The target is a CHRD domain-containing protein from a Chitinophagaceae bacterium, and the sequence used may represent one domain of it: MSSRLFTPFNIFKSGVIRVLAFASISLSMATGCSKDDQLTLRNEEFPITAVAGSGVSGTVFIAENLDSTFTITVKLNSTVKDTVHIMNIYNSGQSGNADISVKLVDIIGTGSAAIGETKNITQIIQNTGNYESVNYDEVLRNSKTLKVFYSKNQPDSLIAMATVGR

The binder is a 118-residue nanobody, numbered sequentially rather than by an antibody scheme, with the starting sequence: QVQLQESGGGLVQAGGSLRLSCAASGTTVSRLNVGWYRQAPGKERELVAGILTSGITRYADSVKSRFTISRDNAKNTVYLQMNSLKPEDTAVYYCAASDIEDLGKAYWGQGTQVTVSS

The site on the target comprises a loop from Val51 to Gly55, the loop residues Val80, Tyr150, Gln154, Ser157 and Leu158, and adjoining strands. All structures and binding changes described here come from computational prediction, and none has been measured experimentally.

In the starting model, binder Asn33 (CDR1) rests on target Val51, while framework Tyr37 and Leu47 meet target Gly53, the tyrosine through a hydrogen bond to its backbone. In CDR2, binder Ser54 hydrogen-bonds to target Ser157, Ile56 lies against target Tyr150 and Gln154, and Arg58 reaches target Ser54 and Val80. Leu103 (CDR3) touches target Leu158. All mutations are in the binder, and each mutant is compared with its parent, the best design up to that point.

Gly35Tyr + Arg58Tyr + Gly104Lys comes out far behind in the prediction, and no reliable binding mode is found. In the parent, Gly35 of CDR1 lies just within reach of target Ala52 and Gly53, where a tyrosine ring may not fit. The mutant also gives up the hydrogen bond from Arg58 to the backbone of target Ser54 and introduces a charge near target Met161, so several causes are possible.

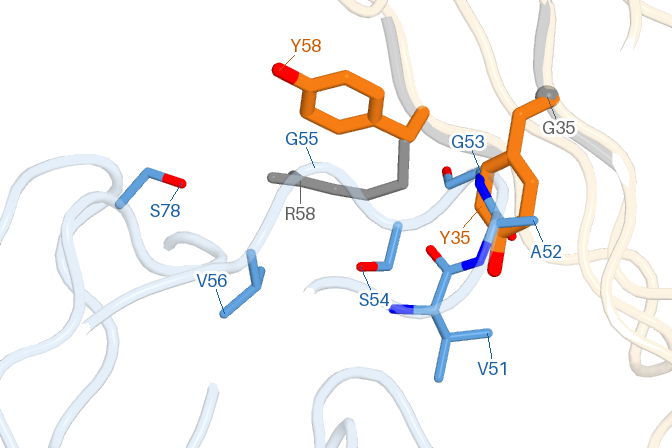
Arg58Tyr and Gly35Tyr overlaid on the parent's pose near target Val51 to Val56, with old side chains gray, new ones orange and target residues blue. Only one of the repeated predictions is pictured each time, with dashes for its possible hydrogen bonds; the text follows the consensus of the predictions, so the two can differ.

With Ser98Thr + Lys105Asn, predicted affinity is higher. Ser98 in CDR3 only grazes target Val51 and Ala52, whereas threonine, which retains the hydroxyl and adds a methyl group, rests against Val51 and hydrogen-bonds to the Ala52 backbone. Position 105 has no lasting target contact in either form. Thr98 is thus the likelier contributor, although it is not tested alone. This mutant becomes the parent.

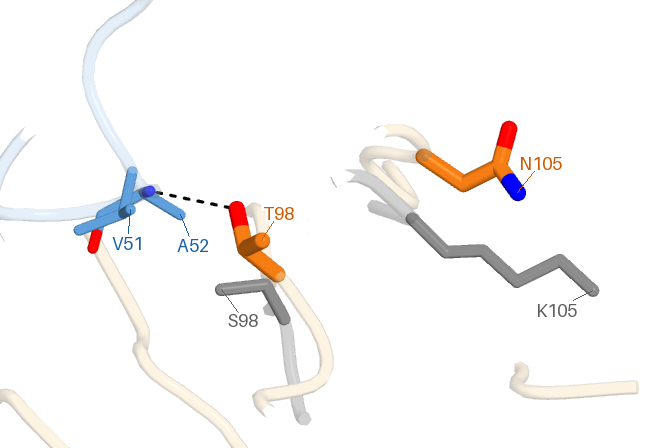
Ser98Thr and Lys105Asn shown with target Val51 and Ala52.

Asn33Trp + Leu52Thr + Thr98Ile makes the modelled interaction much weaker, leaving the nanobody without a dependable placement. Isoleucine lacks the hydroxyl with which Thr98 can bond to the target backbone. Tryptophan is much bulkier than the asparagine beside target Val51, and threonine is shorter and more polar than the CDR2 leucine that touches target Ser54. Any of these could be responsible.

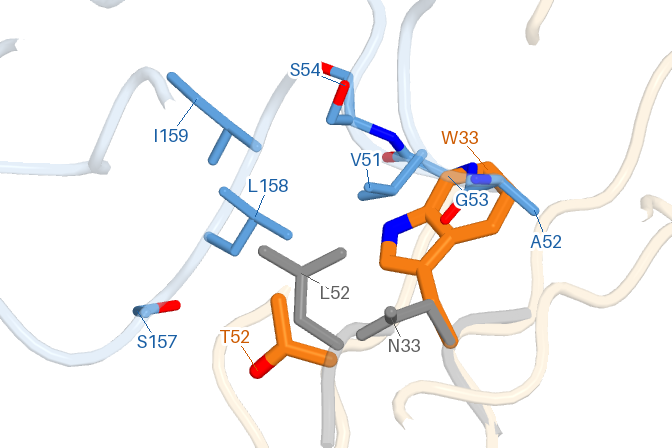
Leu52Thr and Asn33Trp overlaid on the parent's pose beside target Val51 to Ser54 and Ser157 to Ile159.

For Leu52Val + Ile56His, predicted affinity is much lower and the pose is uncertain. Valine shortens the side chain facing target Ser54, and histidine puts a polar ring where isoleucine presents a hydrocarbon surface to target Tyr150 and Gln154. One or both of these CDR2 contacts probably depend on the original aliphatic shape.

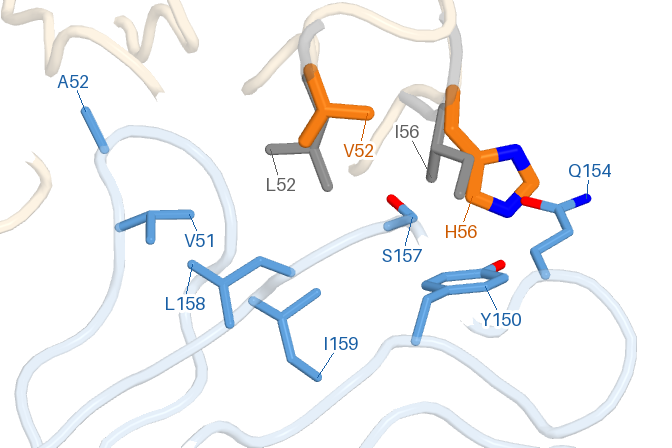
Leu52Val and Ile56His overlaid on the parent's pose near target Val51, Ala52, Tyr150 and Gln154.

Val34Ile + Leu52Phe falls behind the parent in the prediction. Residue 34 of CDR1 remains marginal to target Ala52 and Gly53. Phe52 keeps the contact with target Ser54 and extends to Gly53, Tyr150 and Ile159, so the contacts do not explain the loss. A broader footprint is not necessarily a better fit.

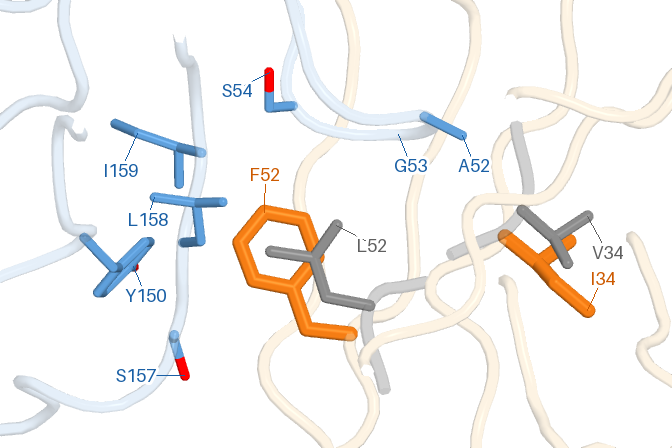
Leu52Phe and Val34Ile beside target Ala52 to Ser54, Tyr150 and Ile159.

The modelled interaction weakens greatly with Asn33Val + Gly50His + Arg58Leu + Ala96Tyr, and no convincing complex forms. Binder Gly50 (CDR2) and Ala96 (CDR3) sit at the edge of contact with target Gly53 and Ala52, respectively, and rings at these positions could crowd the target loop. The simultaneous loss of the Asn33 amide and the Arg58 hydrogen bond prevents a firm attribution.

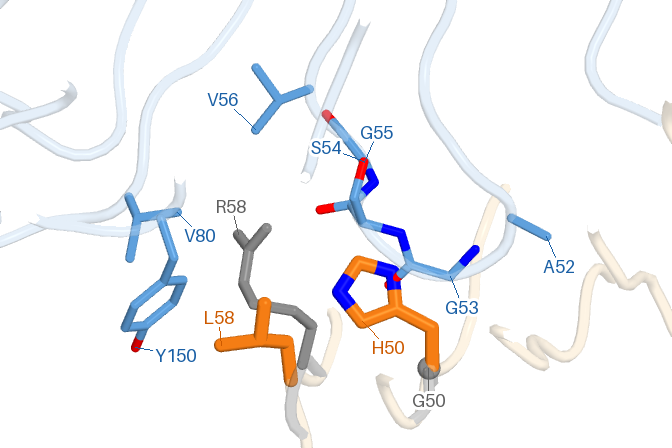
Arg58Leu and Gly50His overlaid on the parent's pose near target Ala52 to Val56, Val80 and Tyr150.

Arg58Leu + Leu103Val + Ala106Phe comes out ahead in the prediction. Leu58 loses the backbone hydrogen bond but still covers target Ser54 and Val80, the latter a natural partner for a nonpolar side chain. Val103 retains target Leu158 and Met161 and adds Val51. Phe106 in CDR3 reaches target Ala52, with which the alanine had no steady contact, and Thr98 shifts its packing from Val51 to Ala52. Better hydrophobic coverage may account for the gain, and Arg58Leu is evidently tolerated in this context. All three mutations are carried forward.

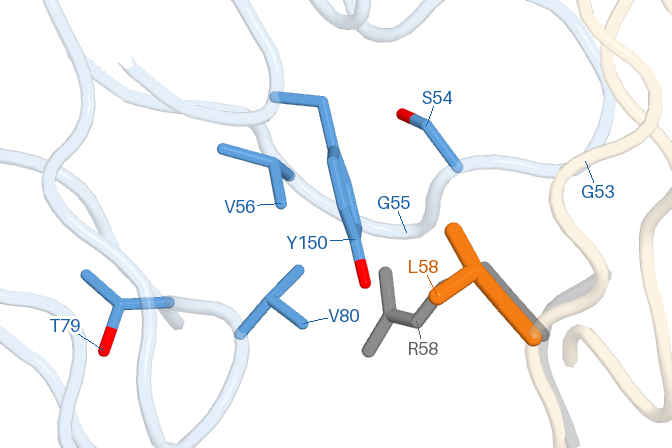
Arg58Leu beside target Gly53 to Val56, Val80 and Tyr150.

Predicted affinity drops sharply for Gly35Asp + Gly50Ser + Ile56Leu + Thr98Pro, whose binding mode is unresolved. Both glycines next to target Gly53 acquire side chains, one of them charged and potentially costly to bury. Proline cannot donate a hydrogen bond to the backbone of target Ala52 as threonine can, and the branching of the residue facing target Tyr150 also changes.

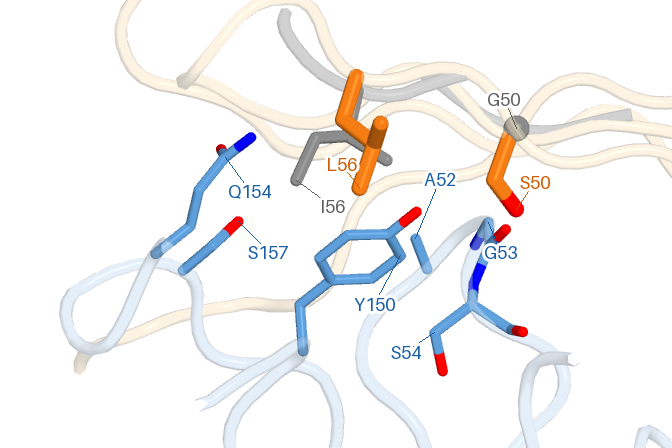
Ile56Leu and Gly50Ser overlaid on the parent's pose near target Ala52 to Ser54, Tyr150 and Gln154.

Asn33Arg + Gly50Ala + Leu58Arg ranks far below the parent in the prediction and yields no trustworthy pose. Arg58 was compatible with a defined complex in earlier parents, so suspicion falls mainly on the other mutations. Arg33 brings a long, charged side chain to nonpolar target Val51 and Ala52, and even the methyl of Ala50 may be too much beside target Gly53.

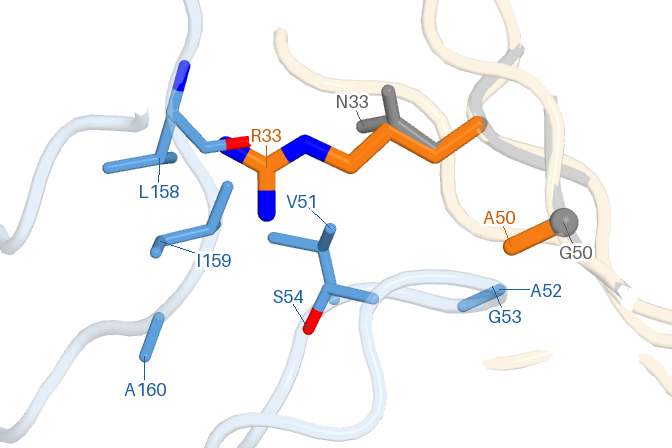
Asn33Arg and Gly50Ala overlaid on the parent's pose near target Val51 to Ser54 and Leu158 to Ala160.

With Val34Thr + Leu52Arg, the modelled interaction is much weaker and the nanobody has no settled position. In this parent, Leu52 lightly brushes target Val51 to Ser54 and Ser157 to Ile159. That enclosed, uncharged setting probably suits arginine poorly, though making Val34 polar could also disturb the nanobody itself.

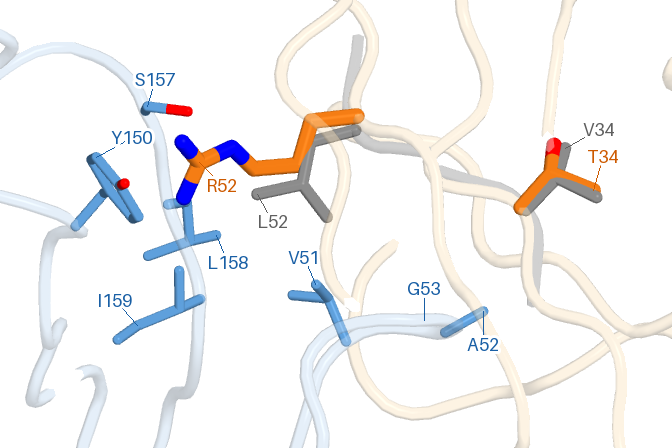
Leu52Arg and Val34Thr overlaid on the parent's pose near target Val51 to Gly53 and Ser157 to Ile159.

Asn33Asp + Ile56Val + Phe106Leu gives a much lower predicted affinity. The pose shifts, with Asp33 keeping target Val51 but losing Ala52, and the shorter Val56 keeping target Tyr150 but losing Gln154. Leu106 still meets target Ala52, yet Thr98 no longer packs there and Val103 leaves target Val51. Adding a charge while trimming hydrophobic side chains appears to loosen the whole interface.

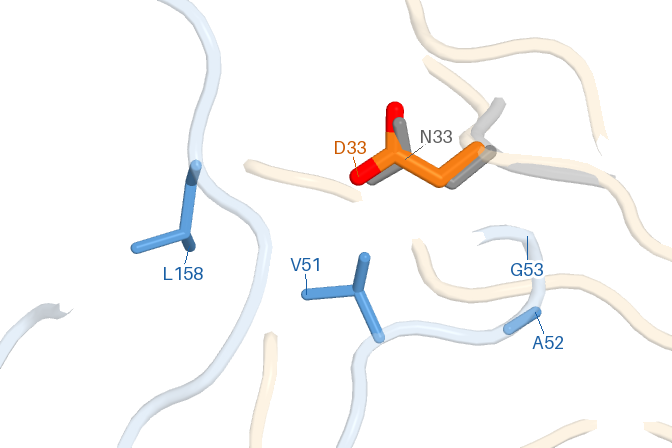
Asn33Asp beside target Val51, Ala52, Gly53 and Leu158.

Ile56Leu + Phe106Leu also trails the parent in the prediction, by a more moderate margin. Leucine at 56 touches target Tyr150 but not Gln154, which suggests that the shape of isoleucine matters as well as its size. Leu106 preserves the contact with target Ala52. Elsewhere, binder Leu52 gains target Val51 while Leu58 loses target Val80.

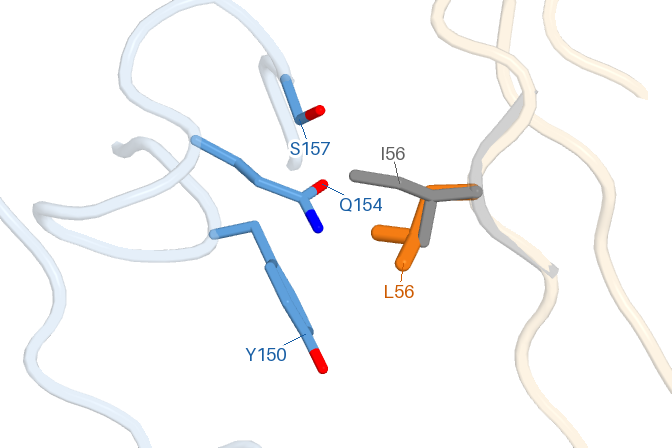
Ile56Leu near target Tyr150, Gln154 and Ser157, with the parent overlaid on the mutant's pose.

Leu58Tyr + Phe106Leu weakens the modelled interaction greatly. Tyr58 lies on target Gly55 instead of Ser54 and Val80. The hydrogen bond from binder Ser54 to target Ser157 disappears, and Thr98 gains target Val51 as Val103 loses it. Because the preceding mutant shares Phe106Leu and suffers less, the aromatic ring at 58 is the likely source of the additional loss.

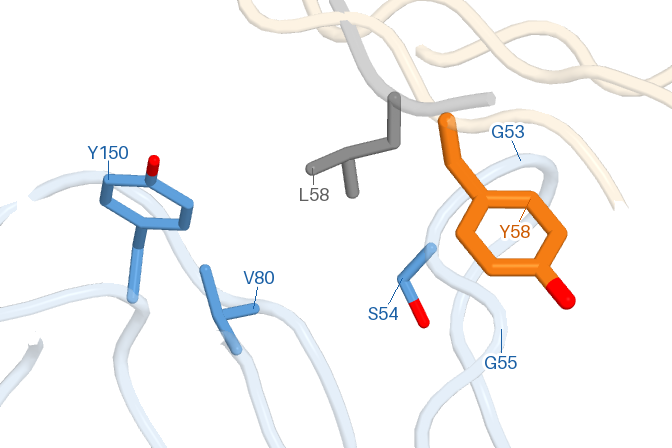
Leu58Tyr beside target Gly53 to Gly55, Val80 and Tyr150.

For Asn33Phe + Leu52Thr + Ile56Val, the prediction puts the mutant far behind, with no well-defined complex. Phenylalanine adds bulk against target Val51 and Ala52, while both CDR2 mutations remove hydrocarbon from the region near target Tyr150 and Ile159. Every one of these positions has been altered in other unfavorable mutants, but their separate effects remain unknown.

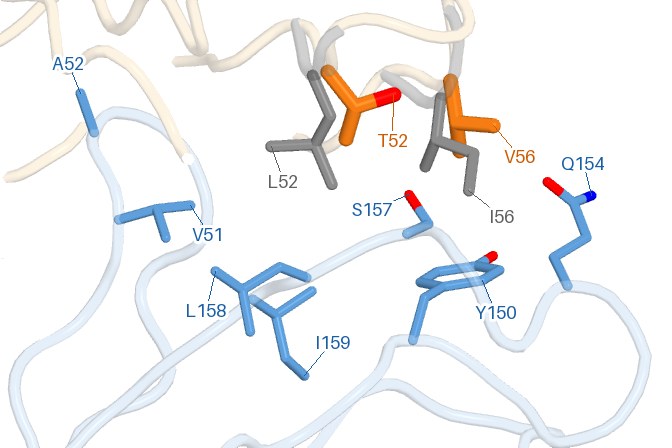
Leu52Thr and Ile56Val overlaid on the parent's pose near target Val51, Tyr150, Gln154 and Ile159.

Predicted affinity is much lower with Ile56Val + Ala96Val + Ala97Leu + Val103Ile. Val56 again misses target Gln154. Val96 now presses on target Ala52 and Leu97 stays peripheral, but Phe106 loses its contact with Ala52. Ile103 retains target Met161 and trades Val51 and Leu158 for Thr145 and Lys147. The larger side chains seem to displace CDR3, and a new hydrogen bond from Asn33 to the backbone of target Leu158 does not compensate.

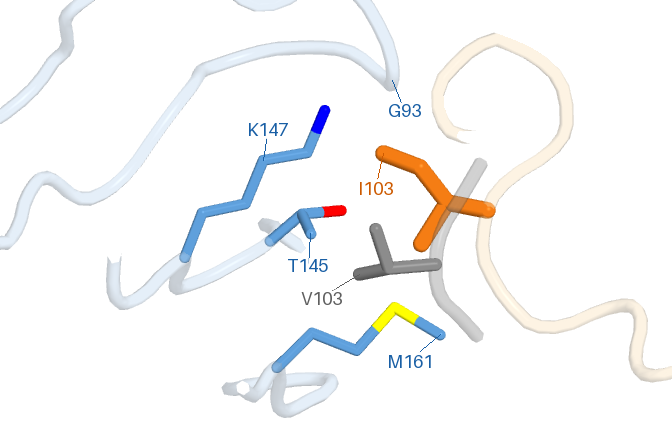
Val103Ile near target Thr145, Lys147 and Met161, with the parent overlaid on the mutant's pose.

Thr53Ser + Asp99Thr + Val103Pro + Gly104Leu strengthens the modelled interaction. Leu104 lies against target Thr49 and Met161, where glycine had no stable contact, extending the nonpolar interface onto the strands. Pro103 gives up target Val51 but holds Leu158 and Met161, and its ring may stiffen CDR3. Binder positions 53 and 99 stay off the target before and after. The contacts point to the 103–104 pair, without proving it responsible, and this mutant becomes the parent.

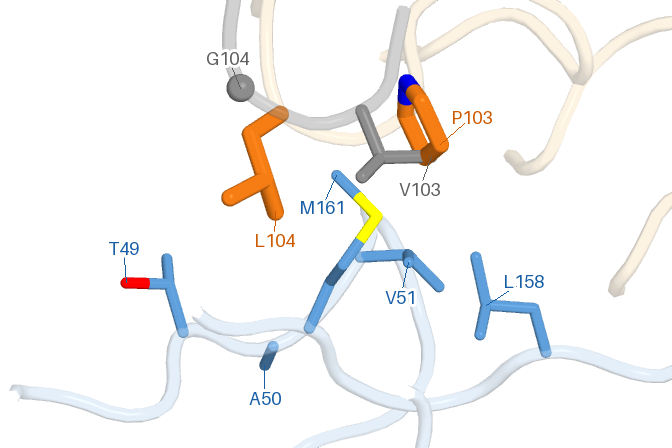
Val103Pro and Gly104Leu beside target Thr49 to Val51, Leu158 and Met161.

Gly35Ser + Leu58Arg comes out far behind in the prediction. Arg58 regains its hydrogen bond to the backbone of target Ser54, binder Leu52 picks up target Gly53, and Pro103 and Leu104 reach target Val51. However, Tyr37 and Thr98 lose their hydrogen bonds to the target backbone, and Leu47 leaves Gly53. Since those interactions coexisted with Arg58 earlier, Ser35 is the likelier cause. It makes only slight contact with target Ala52 and Gly53 but may nudge that loop out of place.

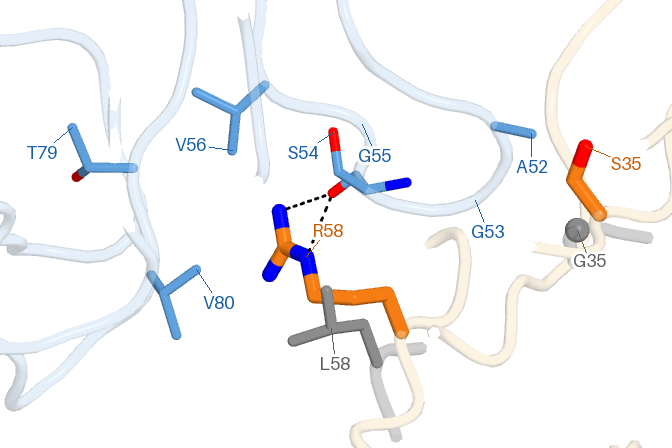
Leu58Arg and Gly35Ser beside target Ala52 to Val56 and Val80.

The best design overall carries Thr53Ser + Arg58Leu + Ser98Thr + Asp99Thr + Leu103Pro + Gly104Leu + Lys105Asn + Ala106Phe. It is far ahead of the starting nanobody in the prediction and has a confidently modelled interface. Its sequence is: QVQLQESGGGLVQAGGSLRLSCAASGTTVSRLNVGWYRQAPGKERELVAGILSSGITLYADSVKSRFTISRDNAKNTVYLQMNSLKPEDTAVYYCAATTIEDPLNFYWGQGTQVTVSS

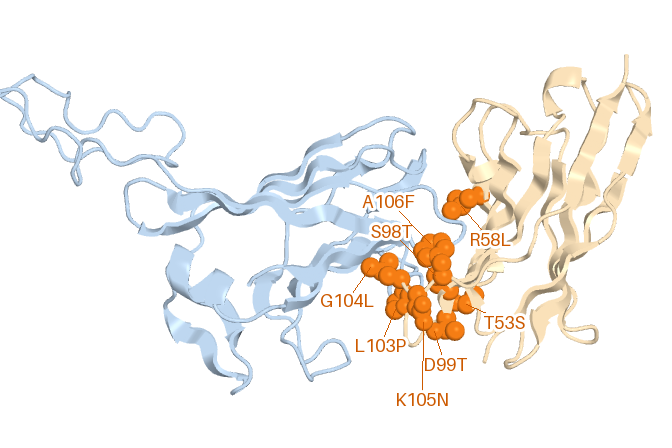
The final complex, with the target pale blue, the binder pale orange and side chains that differ from the start as orange spheres.

The predictions favor a binder that closely cradles the target's Val51–Gly55 loop and hydrogen-bonds to its backbone, with Tyr37 at target Gly53 and Thr98 at target Ala52. Asn33, Leu47 and Phe106 pack around this loop. In CDR2, the preferred arrangement is a small hydroxyl side chain, Ser54, for target Ser157, isoleucine at 56 for target Tyr150 and Gln154, and leucine at 58 for target Ser54 and Val80. In CDR3, nonpolar Pro103 and Leu104 cover target Leu158, Met161 and Thr49.

The predictions argue against any side chain at binder Gly35 or Gly50, extra bulk at Ala96 and Ala97, charged or aromatic residues at 33, tyrosine at 58, and loss of the hydroxyl at 98. Every mutant that replaces Leu52 or Ile56, even conservatively, has lower predicted affinity. Because the mutations were all made in combination, these preferences are inferred, and they are best supported where the same pattern recurs across mutants.